Researcher: The binder covers a surface of helices, strands and loops on a cell wall hydrolase SleB domain-containing protein.

The target sequence is MLIQGAILCLAMNIYHEARGEPVKGQIAVGTVTMNRANWDVKEICPVVYAPKQFSWTSLHKHPHRHPPQHDKSWQRAQRLAQWIVEGKLADVTKGATFFHAHSARPAWRHAFQRTVVIGNHVFYASR

The starting nanobody is QVQLQESGGGLVQAGSSLRLACAATGSTSNIFAMGWYRQAPGKQRGMVAIITYTGSTGYADSVKGRFTISRDNAKNTVYLQMNSLKPEDTATYYCHAEDVLSSIRSDPEYNYWGQGTQVTVSS

The predicted pose of the binder on its target:
Amino acid sequence: MLIQGAILCLAMNIYHEARGEPVKGQIAVGTVTMNRANWDVKEICPVVYAPKQFSWTSLHKHPHRHPPQHDKSWQRAQRLAQWIVEGKLADVTKGATFFHAHSARPAWRHAFQRTVVIGNHVFYASR
Amino acid sequence: QVQLQESGGGLVQAGSSLRLACAATGSTSNIFAMGWYRQAPGKQRGMVAIITYTGSTGYADSVKGRFTISRDNAKNTVYLQMNSLKPEDTATYYCHAEDVLSSIRSDPEYNYWGQGTQVTVSS
Repeated sequence: MLIQGAILCLAMNIYHEARGEPVKGQIAVGTVTMNRANWDVKEICPVVYAPKQFSWTSLHKHPHRHPPQHDKSWQRAQRLAQWIVEGKLADVTKGATFFHAHSARPAWRHAFQRTVVIGNHVFYASR
Repeated sequence: QVQLQESGGGLVQAGSSLRLACAATGSTSNIFAMGWYRQAPGKQRGMVAIITYTGSTGYADSVKGRFTISRDNAKNTVYLQMNSLKPEDTATYYCHAEDVLSSIRSDPEYNYWGQGTQVTVSS
């Protein structure tokens, strides 16, 4: 089913970008992904894996290999991804489309509007 | 590896305009943003303008309304149109490119710099 594949792509992004974050921060990363995909299920996998989108995909030797099924962070990422795709969770980011680690100071942050800080991430939307 | 080649600097009178260009070559597929910094003697290097791959822009307060950053979508080239130049705009202008990895941590290897081009504005 096409929607199940999209849920797995979203879950991969949550896992690699936010598995150590509080649950609200994991929801936030998943929601940013959906905002970039314009909530179009067909665009979720392209958004996650395209160049420039999320750095873990270029850092990981096998970015399409799923974590072990007994990994609790992977289980949670899948559950959250399913709820996000089903539209069951509010957008806690105020429409954010980009984020950076709180400890990082990327220059691109000056081109967007900061919306919220959740966990160790700072979130940004287009002006 | 990314190489940045700047052009367009020079000596001009106050009130004049200049246009800087910077072309990026090499491994550019992960460059998230490009922009311009400037450094006057004895001062720290400061951000002037930035443009992301999505076209979003940011400017230092001192140049808003006078400077415009733009990009050529096809060529990994950015331009800085500098209008109404003032003597305080005198500086070495450096092209900057920022890898997407800069979002994870601040690291010099995720930031690329040109050699600099001098802009001198006489009164």

Modeller: The structures and the effects of substitutions are all computed, not measured. Numbering is sequential along each chain, rather than by an antibody scheme. The starting design is our first reference.

Researcher: Do I50E, Y53H and S56G together compromise recognition of the target?

Modeller: Yes, predicted recognition is severely compromised. In the reference, these CDR2 residues all touch the target: Ile50 lies against its Ala107 and Trp108, Tyr53 against Lys52 and Phe98 with a hydrogen bond to Gln53, and Ser56 against Ala111 and Phe112. The variant has no reliable placement, and no single substitution can be blamed.

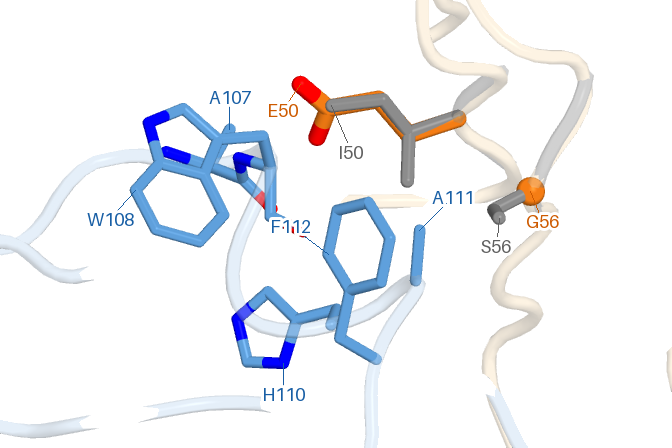
I50E and S56G laid onto the reference pose near target Ala107, Trp108 and Phe112, with old side chains gray, new ones orange and target residues blue. In every panel, a dashed line is a polar contact in that particular model; the text follows the consensus of the predictions, so the two can differ.

Researcher: Is I50N alone an improvement?

Modeller: No, a large predicted regression, again without a credible pose. Ile50 covers target Ala107 and Trp108, a nonpolar patch that probably cannot satisfy asparagine's amide.

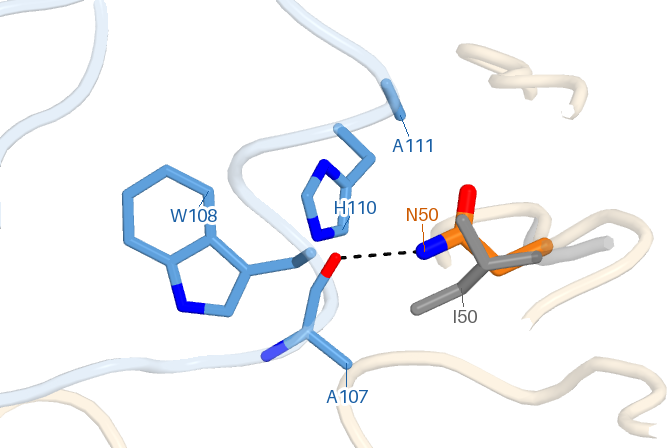
I50N beside target Ala107 and Trp108.

Researcher: Is F32L, in CDR1, deleterious?

Modeller: No, it is predicted to be advantageous. Phe32 rests on target Phe98 and Trp108, while leucine keeps only Trp108. However, binder Asn30 gains a hydrogen bond to the target's Lys52 backbone, and binder Val100 reaches target Ser55. A smaller hydrophobe may let neighbouring loops settle closer. This becomes the reference.

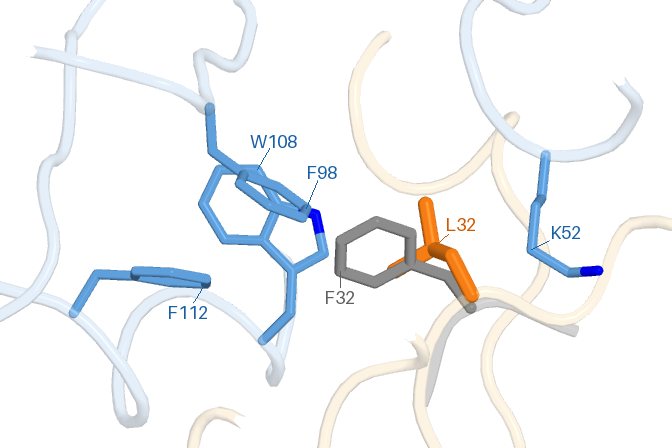
F32L among target Lys52, Phe98, Trp108 and Phe112.

Researcher: Suppose S106N goes into CDR3. What happens to binding?

Modeller: Predicted binding stays put. Binder Ser106 hydrogen-bonds to the target's Arg105 backbone. Asparagine keeps that bond, adds another to the target's Ser103 backbone and touches its Ala104. These extra contacts bring no evident benefit, so serine stays.

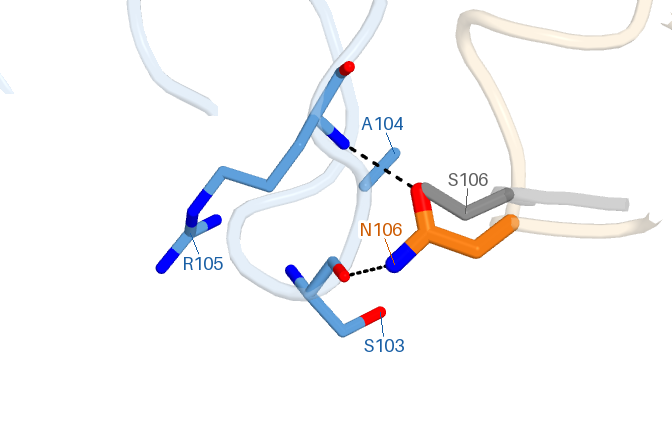
S106N beside target Ser103, Ala104 and Arg105.

Researcher: Does N30D push affinity up or down?

Modeller: Down, in the prediction. This CDR1 residue trades its hydrogen bond to the target's Lys52 backbone for one to target Ser58. Asparagine can donate to a backbone carbonyl and aspartate cannot, which may explain the loss.

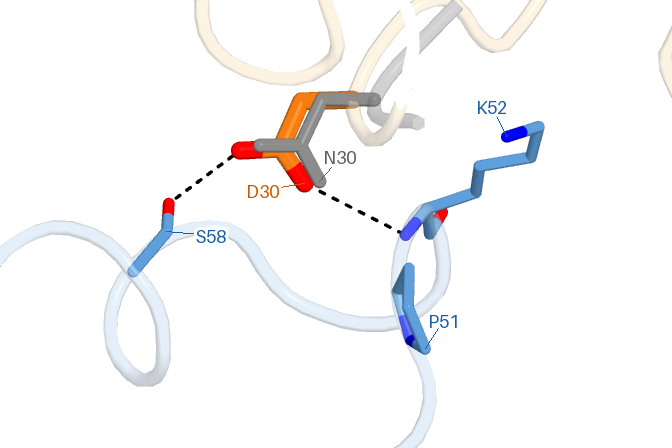
N30D near target Pro51, Lys52 and Ser58.

Researcher: With I31H, S102Y and S106N, would the complex be more or less stable?

Modeller: Much less stable, as modelled. Binder Ile31 only grazes target Lys52, and Ser102 grazes target Ala104, Pro106 and Trp108. In the variant the pose shifts: Tyr102 lies against target Ser55, while His31 and Asn106 make no consistent contact. Binder Ser29, Asn30 and Tyr53 all lose target Lys52, despite small gains elsewhere. Since S106N alone is neutral, suspicion falls on the other two, perhaps on tyrosine's bulk.

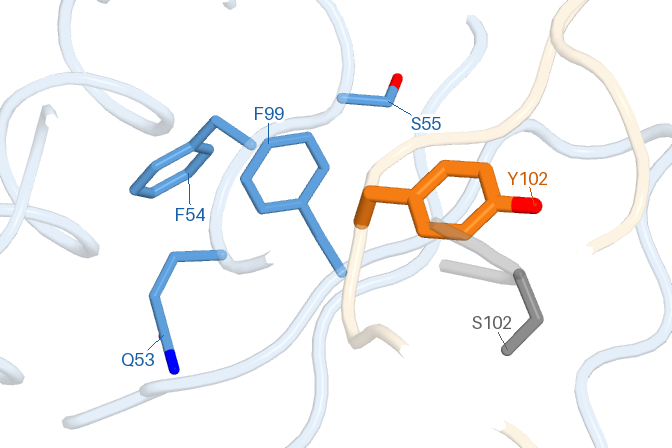
S102Y near target Gln53, Phe54, Ser55 and Phe99, with the old binder laid onto the new pose.

Researcher: Does S56N compromise recognition?

Modeller: No, predicted recognition improves. Like serine, this CDR2 asparagine sits against target Phe112, but it also hydrogen-bonds to target Ser126. Its longer reach plausibly accounts for the gain. The reference now carries F32L and S56N.

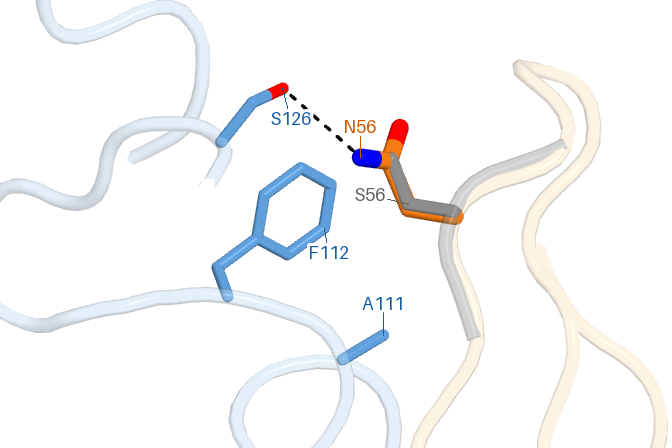
S56N beside target Ala111, Phe112 and Ser126.

Researcher: Does L32N improve binding?

Modeller: No, it is a large predicted regression. Leu32 nestles against target Trp108, which asparagine hardly reaches. The two side chains are similar in size, so this position seems to need nonpolar character.

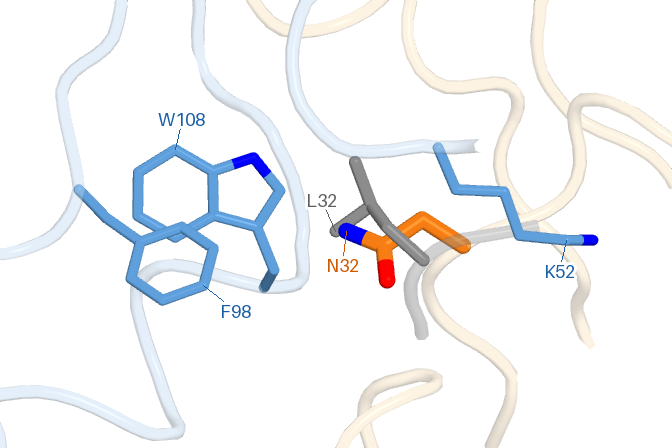
L32N near target Lys52, Phe98 and Trp108.

Researcher: Is the combination of S29Y, I50K and L101T deleterious?

Modeller: Yes, it is predicted to be highly deleterious. In the reference, binder Ser29 bonds through its backbone to target Lys52, Ile50 covers target Ala107, and Leu101 meets target Ser55 and Leu59. The variant finds no dependable pose. A charge at position 50 is a plausible cause, given I50N, but it is not isolated here.

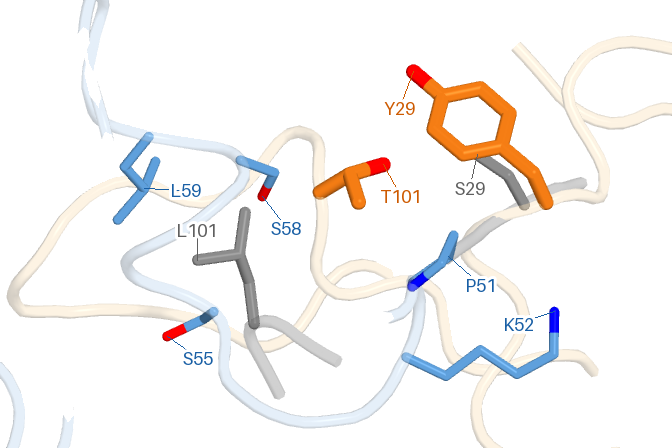
L101T and S29Y laid onto the reference pose near target Lys52, Ser55 and Leu59.

Researcher: What happens to binding with S102G?

Modeller: Predicted binding decreases. This CDR3 serine only brushes target Ala104, Pro106 and Trp108, and glycine loses the last of these. Such faint contacts explain little; added loop flexibility may be the cost.

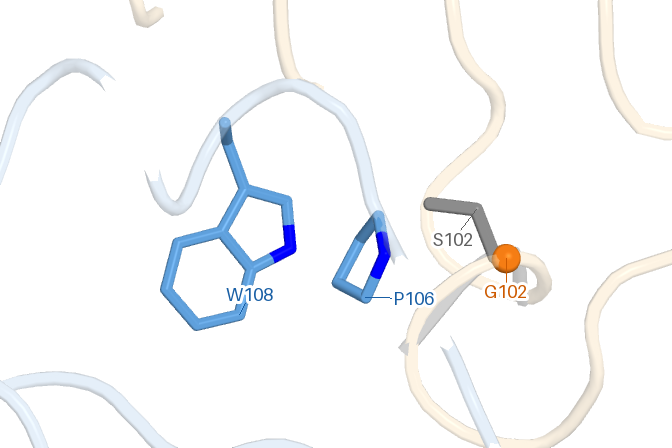
S102G near target Pro106 and Trp108.

Researcher: Does L101G, next door, move affinity up or down?

Modeller: Neither direction, the prediction suggests. Leucine's packing against target Ser55 and Leu59 dwindles to a slight touch on Ser55. Binder Val100 gains target Phe54, while binder Tyr53 loses packing with target Gln53. The leucine looks dispensable, though the reference keeps it.

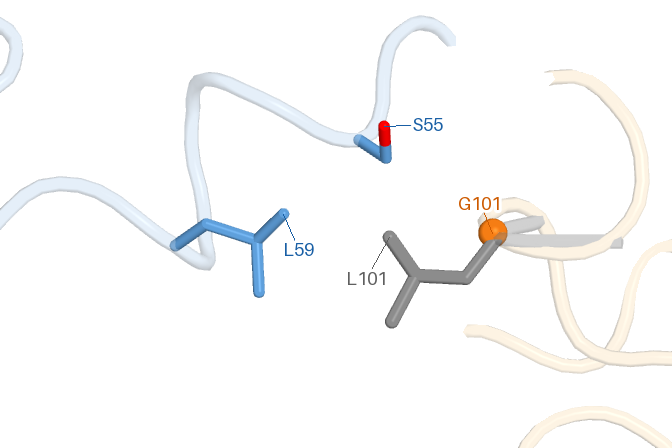
L101G beside target Ser55 and Leu59.

Researcher: Would R105S make the complex more or less stable?

Modeller: About equally stable, as computed. Arginine and serine alike barely reach target Ala104 from CDR3. Binder Ser106 loses its bond to the backbone of the target's own Arg105, without apparent cost. The reference is unchanged.

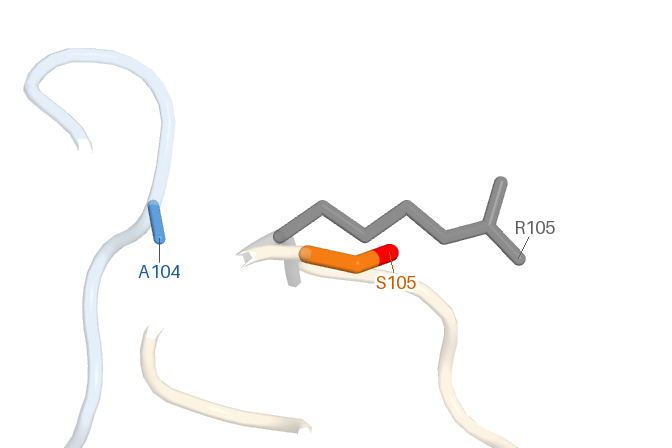
R105S near target Ala104.

Researcher: Do V100I, L101M and I104V, all in CDR3, compromise recognition?

Modeller: No, predicted recognition improves. Ile100 keeps valine's contacts with target Lys52 and Ser55 and adds Phe54. Met101 touches target Ser55 and Leu59 more lightly than leucine, and position 104 remains marginal. In CDR1, Thr28 gains a backbone hydrogen bond to target Lys52, Asn30 bonds to target Ser58, and Leu32 moves from target Trp108 to Lys52. Binder Tyr53 loses packing with target Gln53. Fuller packing by isoleucine may help, but the credit belongs to the set, which enters the reference.

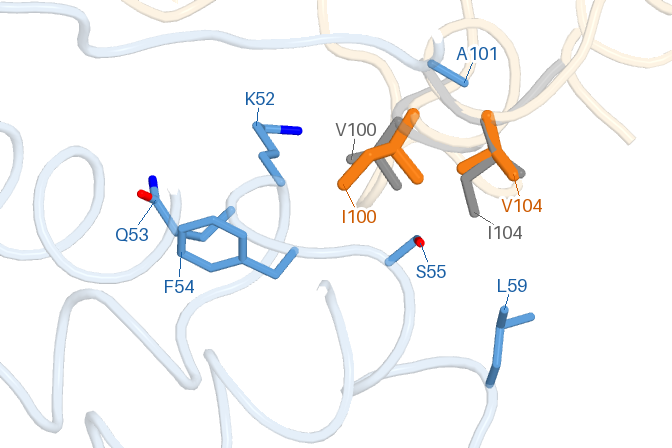
V100I and I104V near target Lys52, Phe54, Ser55 and Ala101.

Researcher: Is N56K an improvement?

Modeller: No, a large predicted regression. Lysine still lies against target Phe112 but loses the Ser126 hydrogen bond. Binder Thr54 also loses target Phe98, though binder Ser106 gains a bond to the target's Ser103 backbone. A long, charged side chain probably fits poorly where a compact amide sits well.

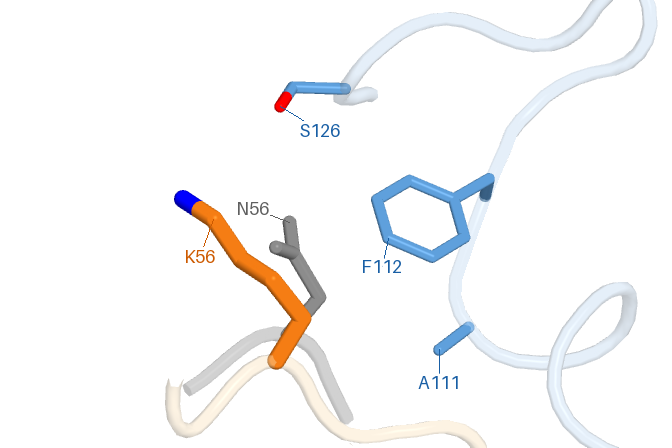
N56K beside target Ala111, Phe112 and Ser126.

Researcher: Are N30H, G58W and M101S deleterious together?

Modeller: Yes, strongly so in the prediction. His30 leans on target Pro51 and Ser58, giving up asparagine's hydrogen bonds to Lys52 and Ser58. In CDR2, Trp58 presses on target His110 and Ala111, which glycine only skims. Ser101 loses the faint touch on target Leu59, and framework Met47 gains target Ala107. The lost bonds or the added bulk could be responsible; this variant cannot separate them.

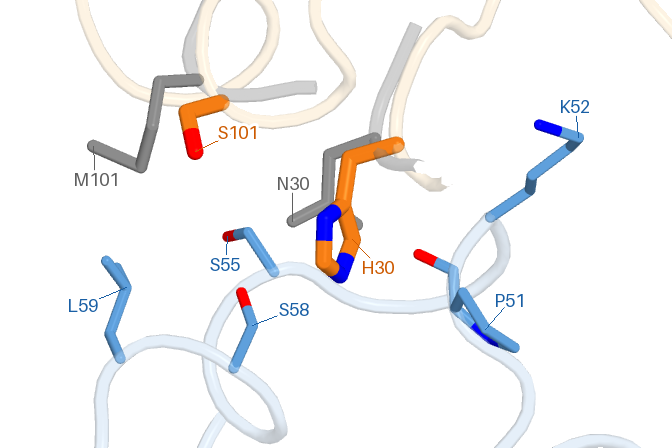
N30H and M101S near target Pro51, Lys52, Ser55, Ser58 and Leu59.

Researcher: Which design is best overall?

Modeller: The one carrying F32L, S56N, V100I, L101M and I104V, predicted to bind far better than the start, with a confidently modelled interface.

Its sequence is QVQLQESGGGLVQAGSSLRLACAATGSTSNILAMGWYRQAPGKQRGMVAIITYTGNTGYADSVKGRFTISRDNAKNTVYLQMNSLKPEDTATYYCHAEDIMSSVRSDPEYNYWGQGTQVTVSS

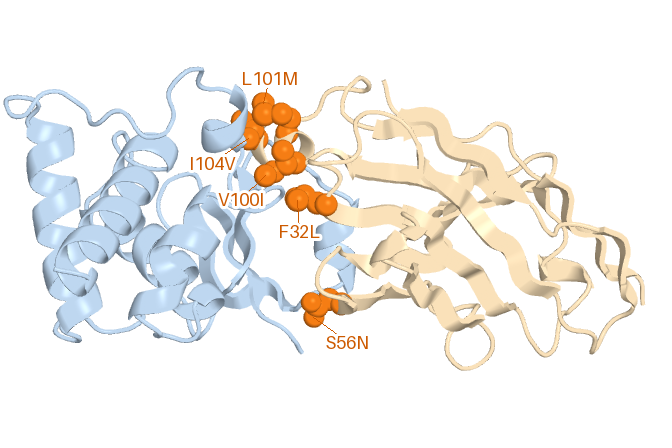
The final complex, with the target pale blue, the binder pale orange and side chains that differ from the start as orange spheres.

Researcher: What does this target want from a binder?

Modeller: The predictions favor hydrophobic side chains at binder positions 32, 50 and 100: leucine by target Lys52, isoleucine on Ala107, and probably isoleucine against Phe54. They favor neutral amides at binder positions 30 and 56, bonding to the target's Lys52 backbone and Ser126 respectively.

Binder Tyr53 on target Lys52 and Phe98, Glu98 bonding to the backbone of target Ala107 and Trp108, and Ser103 bonding to target Ala101 and Trp108 also carry the modelled interface, though none is varied alone. Binder positions 101, 105 and 106 tolerate the single substitutions tried.

The predictions argue against polar residues at 32 or 50, aspartate at 30, lysine at 56 and glycine at 102. Bulky aromatics at 29, 58 or 102 are suspect too, although they appear only in combinations.